# Shaping a minibinder for orotate phosphoribosyltransferase

The target is orotate phosphoribosyltransferase from Mycobacteriaceae, an enzyme of pyrimidine biosynthesis. The site is a largely helical surface, with a patch of nonpolar side chains bordered by polar and charged residues.

Target sequence, which may be one domain of the enzyme: MKSIVEFSQEADAIPPESLAAGVLRAQLSTLCLRDVEHLRQAAIALIDAAATLDCRHLVAANAAAEPLTTAAALLSNGKLAYSDCRNSSAKKVLVVDAATVTGNVTRSCASYLRENGASWVGAIIFDRVRPDLDGLDDDPGIDYVASLDLTSY

Starting minibinder, 65 residues long: MSLKEEAKELIEEVYENKDKLSEEIISILVSVIIEFIIEIEEDEEDEEDREEFEELKKAIRKLIQ

Predicted structure:
């Protein structure tokens, strides 16, 4: 597995505004969640966000989001339930994503959840790499979107 | 930008930059593209879209030869 430093150096070899550069940075953010302390802090922030939104059901947008979603459910001591996108019929759900460039995975998960009964779909994303590009703040299928703010911890 | 457009653009960018990128980075980007293609195929059943994505898969395979 390539180190974070090597990964960052090679990402600098391509135009920073390109989609590929963004995807590589999203992969780097996902790797940062492999660190237990970063994962714990992100999970605590996710629990706090879910409590503020009065939402008890987390849905991992994809496999990359599963560690964060699982960690939050575990650390919540059973206050939060979780599933993947294809196994939820909850009415009020919070989609969890590790990192996004275009918002497409988040949006696809939200659309699937609405088709299966959700009436409120929020999204919490550890790293919104290109919030100028992802369009999630204006998506009618997403009732709330935020990235995790770890600077307060 | 749709997921199809994202996949197509990412493929084009990999081709444009492959001489600057290590095989390991190309492999990572290809893996992401493949995940997008799988998601699209699960949601799309139109024959025209399927043919288009088979051509994209061929392009990806050439990158990793």
């Amino acid at each position: 597995m390539k180190s974070i430093v090597e990964f960052s150096q090679e990402a600098d070899a391509i135009p920073p505004e390109s989609l590929a550069a963004g995807v590589l940075r999203a992969q780097l953010s996902t790797l940062c969640l492999r660190d237990v302390e970063h994962l714990r802090q992100a999970a605590i922030a996710l629990i706090d966000a879910a409590a503020t939104l009065d939402c008890r059901h987390l849905v991992a947008a994809n496999a990359a989001a599963e560690p964060l979603t699982t960690a939050a459910a575990l650390l919540s001591n059973g206050k939060l339930a979780y599933s993947d996108c294809r196994n939820s019929s909850a009415k009020k759900v919070l989609v969890v994503d590790a990192a996004t460039v275009t918002g497409n995975v988040t949006r696809s998960c939200a659309s699937y959840l609405r088709e299966n009964g959700a009436s409120w779909v929020g999204a919490i994303i550890f790293d919104r790499v290109r919030p100028d590009l992802d369009g999630l703040d204006d998506d009618p299928g997403i009732d709330y979107v935020a990235s995790l703010d770890l600077t307060s911890y | 930008m749709s997921l199809k457009e994202e996949a197509k653009e990412l493929i084009e960018e990999v081709y444009e930059n492959k001489d600057k990128l290590s095989e390991e980075i190309i492999s990572i980007l290809v893996s992401v593209i493949i995940e997008f293609i799988i998601e699209i195929e699960e949601d799309e059943e139109d024959e025209e879209d399927r043919e288009e994505f088979e051509e994209l898969k061929k392009a990806i395979r050439k990158l990793i030869q």

All structures and effects described here come from computation, and none has been measured in the laboratory.

The binder meets the site with two helices. Helix 1 runs past the target's Thr102, Leu19 and Ala20 toward Ile14. After a short loop, helix 2 returns across the target's Phe7, Leu24 and Val23 and reaches Arg86. Each mutant is made from the running best, initially the starting design, and is compared with it.

## The start of helix 2 and the N-terminus

With isoleucine in place of the binder's Glu24, predicted affinity falls. Glu24, near the start of helix 2, lies against the target's Lys2 and forms a salt bridge with it. Isoleucine still touches the lysine but has no charge, which suggests that nonpolar contact cannot replace the ion pair.

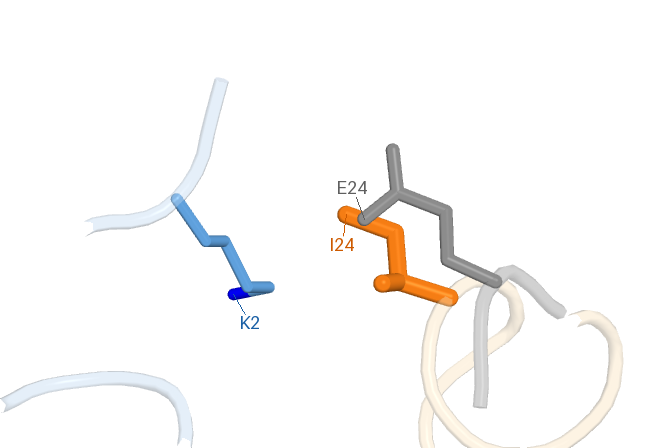
Isoleucine (orange) in place of the binder's Glu24 (gray), with the target's Lys2 (blue). Dashes in these pictures mark polar contacts in a single prediction; the text counts only contacts that most of the models share.

Histidine in place of the same Glu24 is predicted to be harmful. The ring leaves the target's Lys2 and only grazes Phe7. Being mostly neutral, histidine is probably a poor partner for lysine. Both mutants at this position also lose helix 1 contacts with the target's Ser18 and Ile14, which may add to the cost.

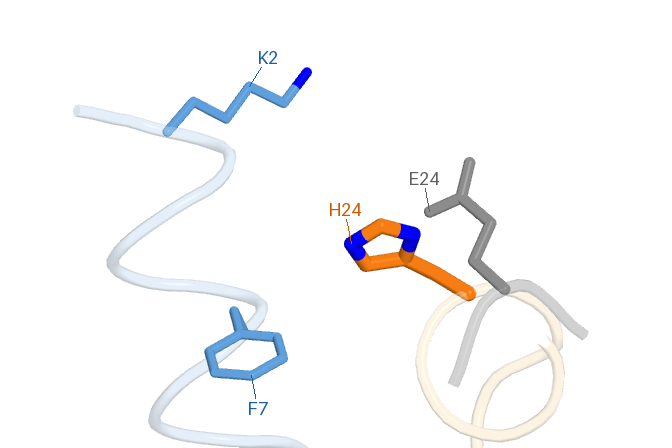
Histidine in place of the binder's Glu24, with the target's Lys2 and Phe7.

Tyrosine in place of Met1, at the binder's N-terminus, is predicted to be harmless. Methionine hydrogen-bonds to the target's Asn104 through its backbone, whereas tyrosine rests against Thr102 and Asn104. One kind of contact seems to offset the other, and the change is not kept.

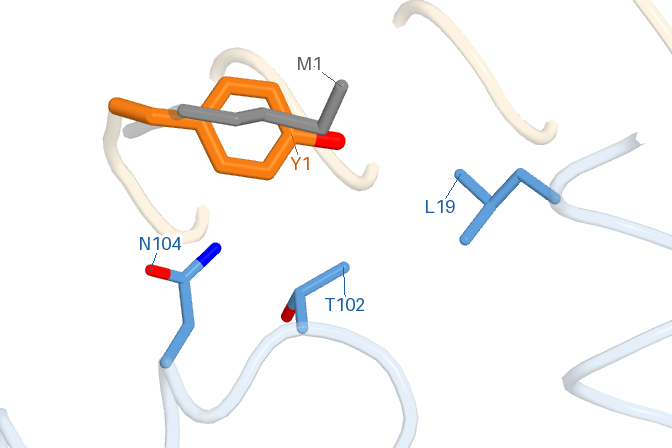
Tyrosine in place of the binder's Met1, with the target's Leu19, Thr102 and Asn104.

## The two helices and their connecting loop

A mutant with tyrosine in place of the binder's Leu10 is predicted to bind far more weakly. This helix 1 leucine fits against the target's nonpolar Leu19, Ala20 and Val23. The mutant cannot be placed reliably on the target, so its contacts are unknown. A plausible reading is that the patch lacks room for a large ring with a polar tip.

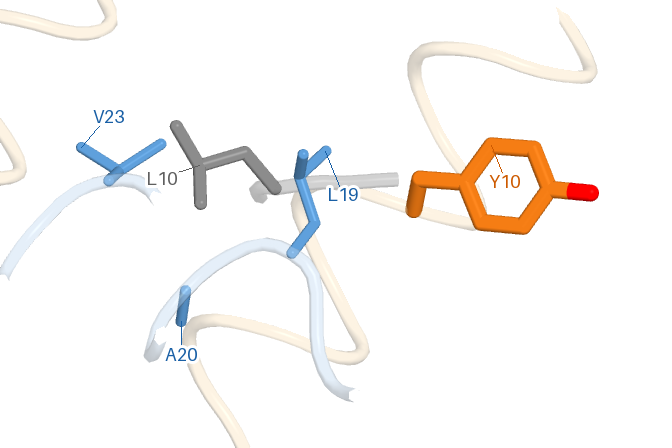
Tyrosine in place of the binder's Leu10, laid onto the earlier design's pose, with the target's Leu19, Ala20 and Val23.

Valine in place of Lys20, at the end of the binder's helix 1, leaves predicted affinity about the same. Lysine only brushes the target's Ala13, and valine makes no lasting contact, so there is apparently little at stake. Lys20 stays.

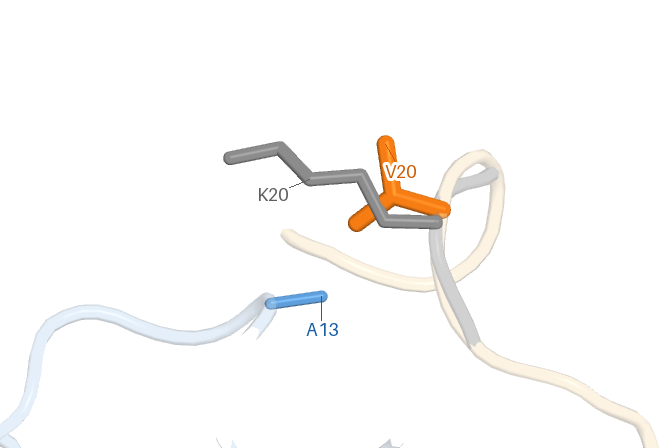
Valine in place of the binder's Lys20, with the target's Ala13.

On helix 2, valine in place of the binder's Ile28 is predicted to be harmless. Although a carbon smaller, valine retains the contact with the target's Phe7 and also meets Gln27, while the binder's Glu24 gains a hydrogen bond to the backbone of the target's Lys2. Either branched side chain appears to serve, and isoleucine is retained.

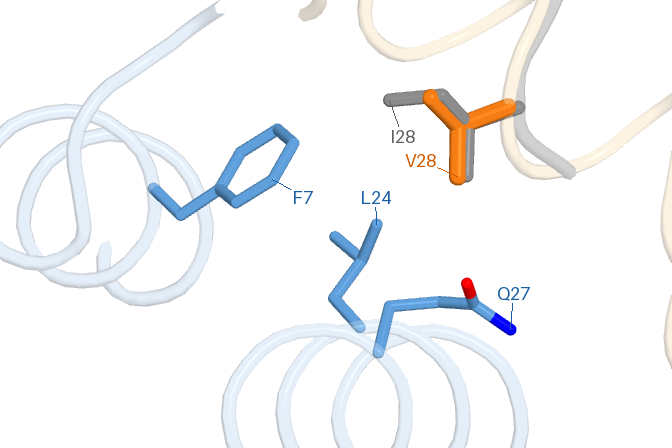
Valine in place of the binder's Ile28, with the target's Phe7, Leu24 and Gln27.

With asparagine in place of Ser22, in the binder's connecting loop, the modelled interaction gets weaker. Both residues hydrogen-bond to the target's Glu10, so that bond does not explain the difference. Nearby, however, the binder's Asn17 parts from the target's Ile14, and its Ile25 from the target's Phe7. The larger amide may alter how the loop seats the flanking helices.

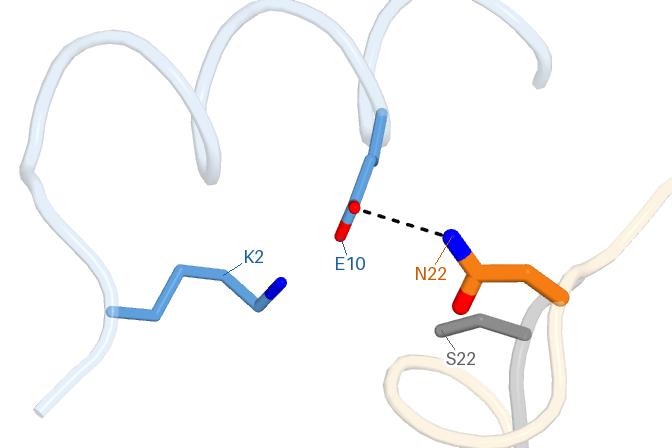
Asparagine in place of the binder's Ser22, with the target's Lys2 and Glu10.

Histidine in place of the binder's Glu6, early in helix 1, is predicted to bind worse. Glutamate lies against the target's Leu19 and Thr102 and hydrogen-bonds to Thr102 and Asn104. Histidine preserves the packing without these bonds, and the binder's Ser2 loses its backbone bond to Asn104. New hydrogen bonds from the binder's Glu24 and Glu39 apparently do not compensate.

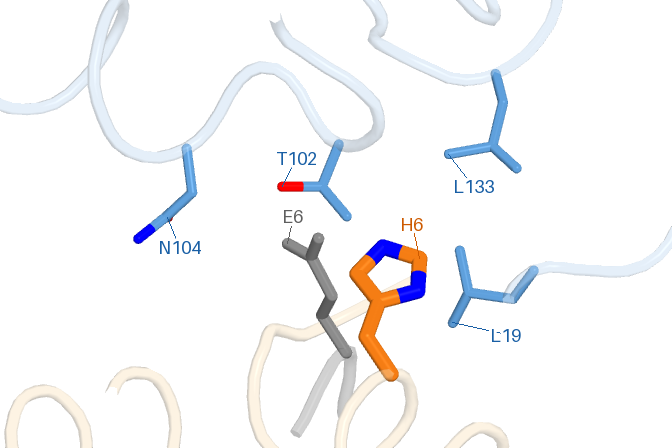
Histidine in place of the binder's Glu6, with the target's Leu19, Thr102, Asn104 and Leu133.

When tyrosine stands in place of the binder's Leu29, predicted affinity falls sharply. Leu29 reaches from helix 2 to the target's Ala20, Val23 and Leu24, sharing the nonpolar patch with the binder's Leu10. No dependable arrangement of the complex emerges for the mutant. Crowding by the rigid ring, or burial of its hydroxyl, is a possible cause.

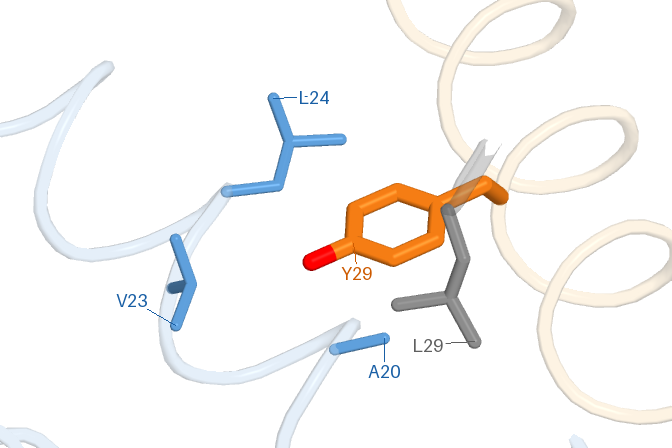
Tyrosine in place of the binder's Leu29, with the target's Ala20, Val23 and Leu24.

Arginine in place of Glu13, on the binder's helix 1, is predicted to be very harmful. Glutamate nestles against the target's Ser18, Leu19 and Ala20 and hydrogen-bonds to the backbone of the latter two. They begin a helix, where exposed amide groups generally welcome a negative charge. The mutant's position is uncertain, but a positive side chain that donates hydrogen bonds is unlikely to cap this helix as glutamate does.

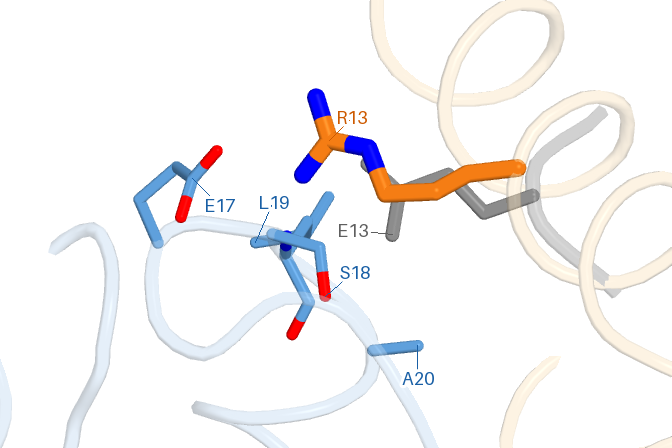
Arginine in place of the binder's Glu13, laid onto the earlier design's pose, with the target's Glu17, Ser18, Leu19 and Ala20.

With proline in place of the binder's Glu6, the design is predicted to bind more weakly. Proline only skims the target's Leu19 and Thr102. As with histidine, the glutamate's hydrogen bonds disappear, as does the bond from the binder's Ser2 to the target's Asn104. This shared loss points to the polar network, although proline may also disturb the helix.

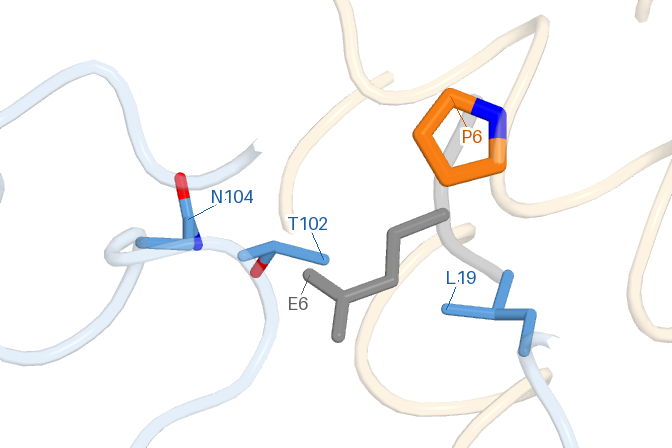
Proline in place of the binder's Glu6, with the target's Leu19, Thr102 and Asn104.

## The ends of helix 2 and the neighboring turn

Methionine in place of the binder's Glu42 leaves the modelled interaction about as strong as before. The salt bridge from the far end of helix 2 to the target's Arg86 gives way to a glancing contact. An ion pair at the rim may be worth little because water competes for both charges. The change is not adopted.

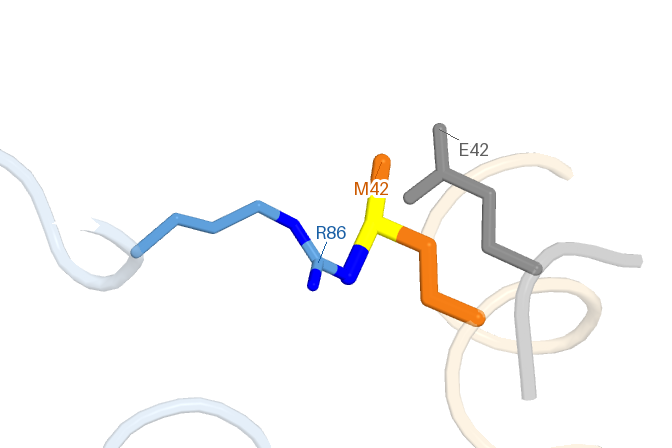
Methionine in place of the binder's Glu42, with the target's Arg86.

Aspartate in place of the binder's Glu24 is predicted to be harmless. The shorter acid maintains both the packing and the salt bridge with the target's Lys2. Set beside isoleucine and histidine, it suggests that charge matters more here than length. The starting design remains the running best.

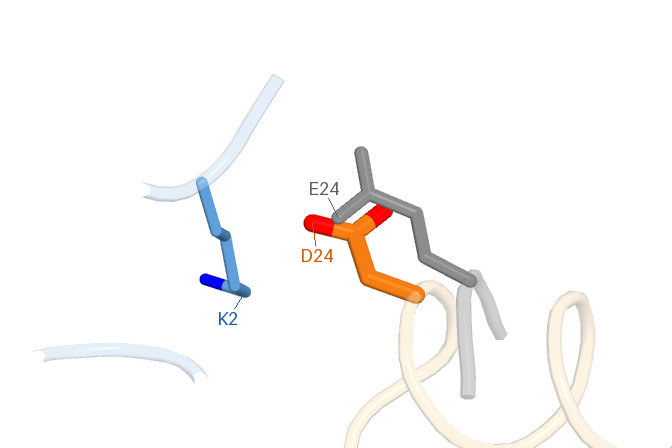
Aspartate in place of the binder's Glu24, with the target's Lys2.

With serine in place of the binder's Ile25, predicted affinity rises. Isoleucine, early in helix 2, contacts the target's Phe7, Glu10 and Leu24. Serine keeps Leu24 and hydrogen-bonds to the target's Asp12. Nearby, the binder's Lys20 settles against the target's Ala13 with a hydrogen bond between their backbones, and the binder's Leu21 reaches Asp12. In exchange, the binder's Ser22 releases the target's Glu10, and its Glu13 leaves the target's Ser18. A small polar residue may let the connecting loop sit closer to the target. This mutant becomes the running best.

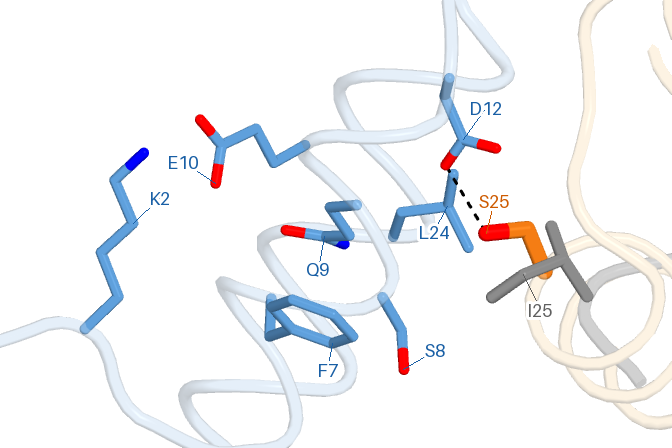
Serine in place of the binder's Ile25, with target residues including Phe7, Glu10, Asp12 and Leu24.

In this new background, tyrosine in place of the binder's Asn17 makes little difference to predicted affinity. From late in helix 1, asparagine touches the target's Ile14, and the ring extends to Pro15 as well. Other contacts form, but those just gained with the target's Asp12 and Ala13 vanish. The exchange seems roughly even, and Asn17 stays.

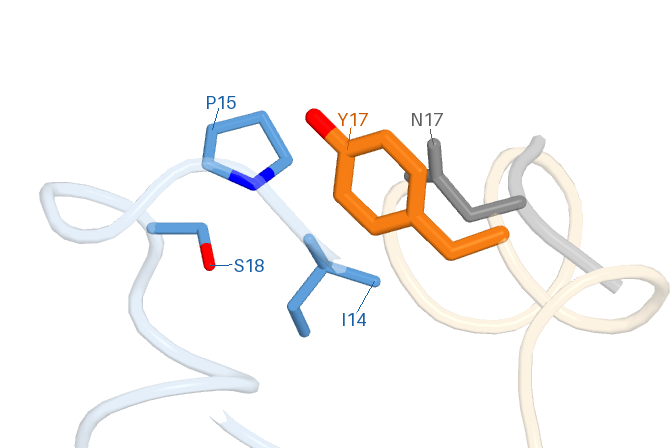
Tyrosine in place of the binder's Asn17, with the target's Ile14, Pro15 and Ser18.

Phenylalanine in place of Leu21, in the binder's loop, is predicted to be harmful. Leucine sits against the target's Asp12 and Ile14, while phenylalanine trades Asp12 for Ala20. The binder's Asn17 also loses Ile14, and its Glu13 stops packing against the target's Leu19, though it gains a hydrogen bond to Ser18. The bulkier ring may nudge helix 1 out of position.

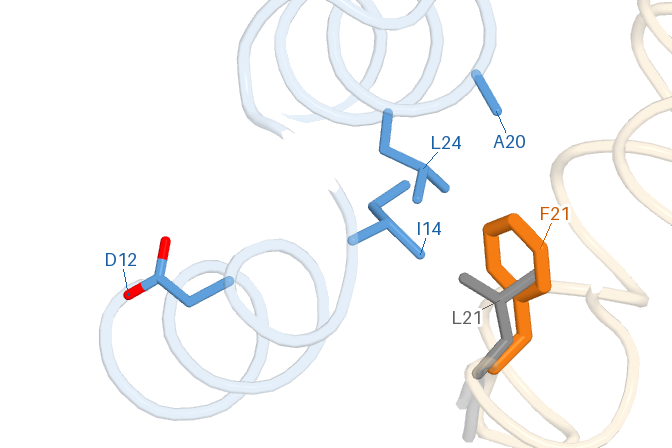
Phenylalanine in place of the binder's Leu21, with the target's Asp12, Ile14, Ala20 and Leu24.

## The nonpolar patch and the surface around the target's Asn104

With threonine in place of the binder's Leu29, the modelled interaction gets much weaker. Threonine touches the target's Leu19 and Ala20 but gives up Val23 and Leu24, and the whole binder shifts. Contacts form around the connecting loop, but the binder's N-terminal hydrogen bonds to the target's Asn104 break, as does the bond from its Glu6 to the target's Thr102. Together with the tyrosine mutant, this implies a need for leucine's size as well as its nonpolar character.

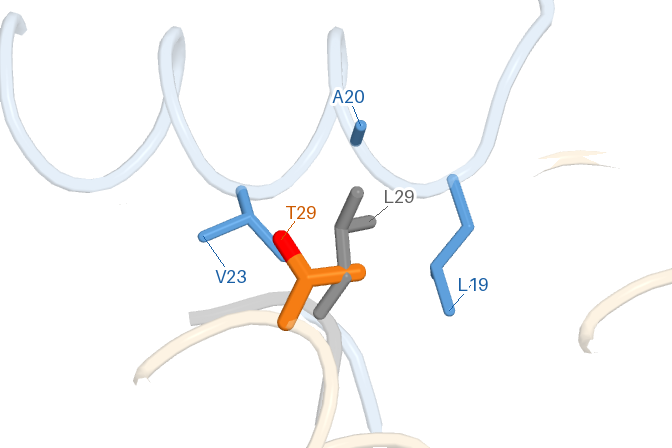
Threonine in place of the binder's Leu29, with the earlier binder laid onto the new pose beside the target's Leu19, Ala20 and Val23.

Threonine in place of the binder's Ser2 is predicted to be harmless. Both residues hydrogen-bond to the target's Asn104 through the backbone, so an extra methyl group on the side chain presumably matters little. The running best keeps serine.

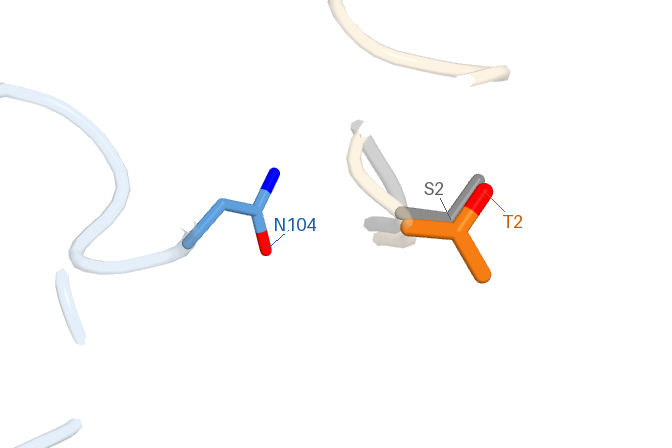
Threonine in place of the binder's Ser2, with the target's Asn104.

A mutant with isoleucine in place of the binder's Glu39 is predicted to bind more tightly. This helix 2 glutamate hydrogen-bonds to the target's Ser108 in the starting design, but in the running best it hardly reaches Val105 or Ser108. Isoleucine packs against Val105, and a helical turn away the binder's Glu35 gains packing and a hydrogen bond with the target's Asn62. A nonpolar neighbor probably suits the valine better than a loosely engaged charge. The change is carried forward.

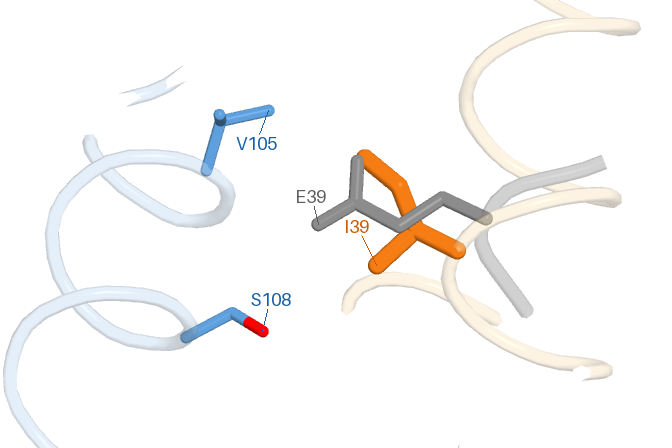
Isoleucine in place of the binder's Glu39, with the target's Val105 and Ser108.

## The interface as a whole

The best design overall has serine in place of Ile25 and isoleucine in place of Glu39. It is predicted to bind far better than the starting design, and its interface is modelled with confidence.

Final sequence: MSLKEEAKELIEEVYENKDKLSEESISILVSVIIEFIIIIEEDEEDEEDREEFEELKKAIRKLIQ

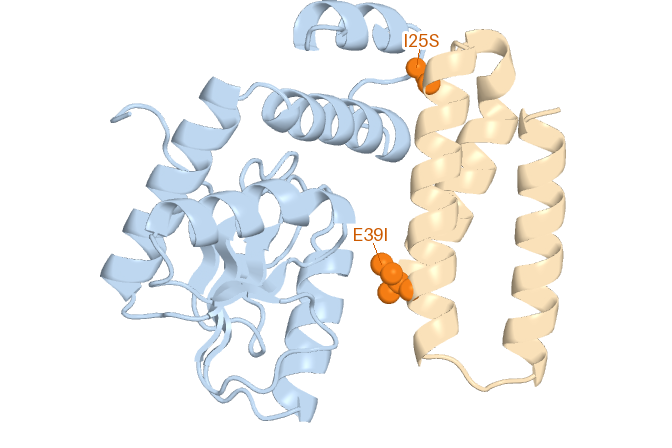
The whole final complex, with the target pale blue, the binder pale orange and the changed side chains, Ser25 and Ile39, as orange spheres.

Some polar contacts do not persist in this model. The binder's Ser25 rests on the target's Leu24 without bonding to Asp12, and the binder's Glu24 touches the target's Lys2 without a salt bridge. Explanations that depend on those bonds therefore remain tentative.

The predictions favor a binder with medium-sized aliphatic residues at its center, where Leu10 and Leu29 cover the target's Leu19, Ala20, Val23 and Leu24. Around them they favor acids on the binder: Glu13 at the backbone of the target's Leu19 and Ala20, Glu6 beside the target's Thr102 and Asn104, and glutamate or aspartate at position 24 facing the target's Lys2. They also favor small serines at binder positions 22 and 25, and a nonpolar isoleucine at 39 against the target's Val105. Binder positions 1, 2, 17, 20, 28 and 42 each tolerate the one alternative tried.

By the same predictions, a binder should avoid aromatic bulk at positions 10, 21 and 29, a small polar residue at 29, a positive charge at 13, and loss of the acid at 6 or 24.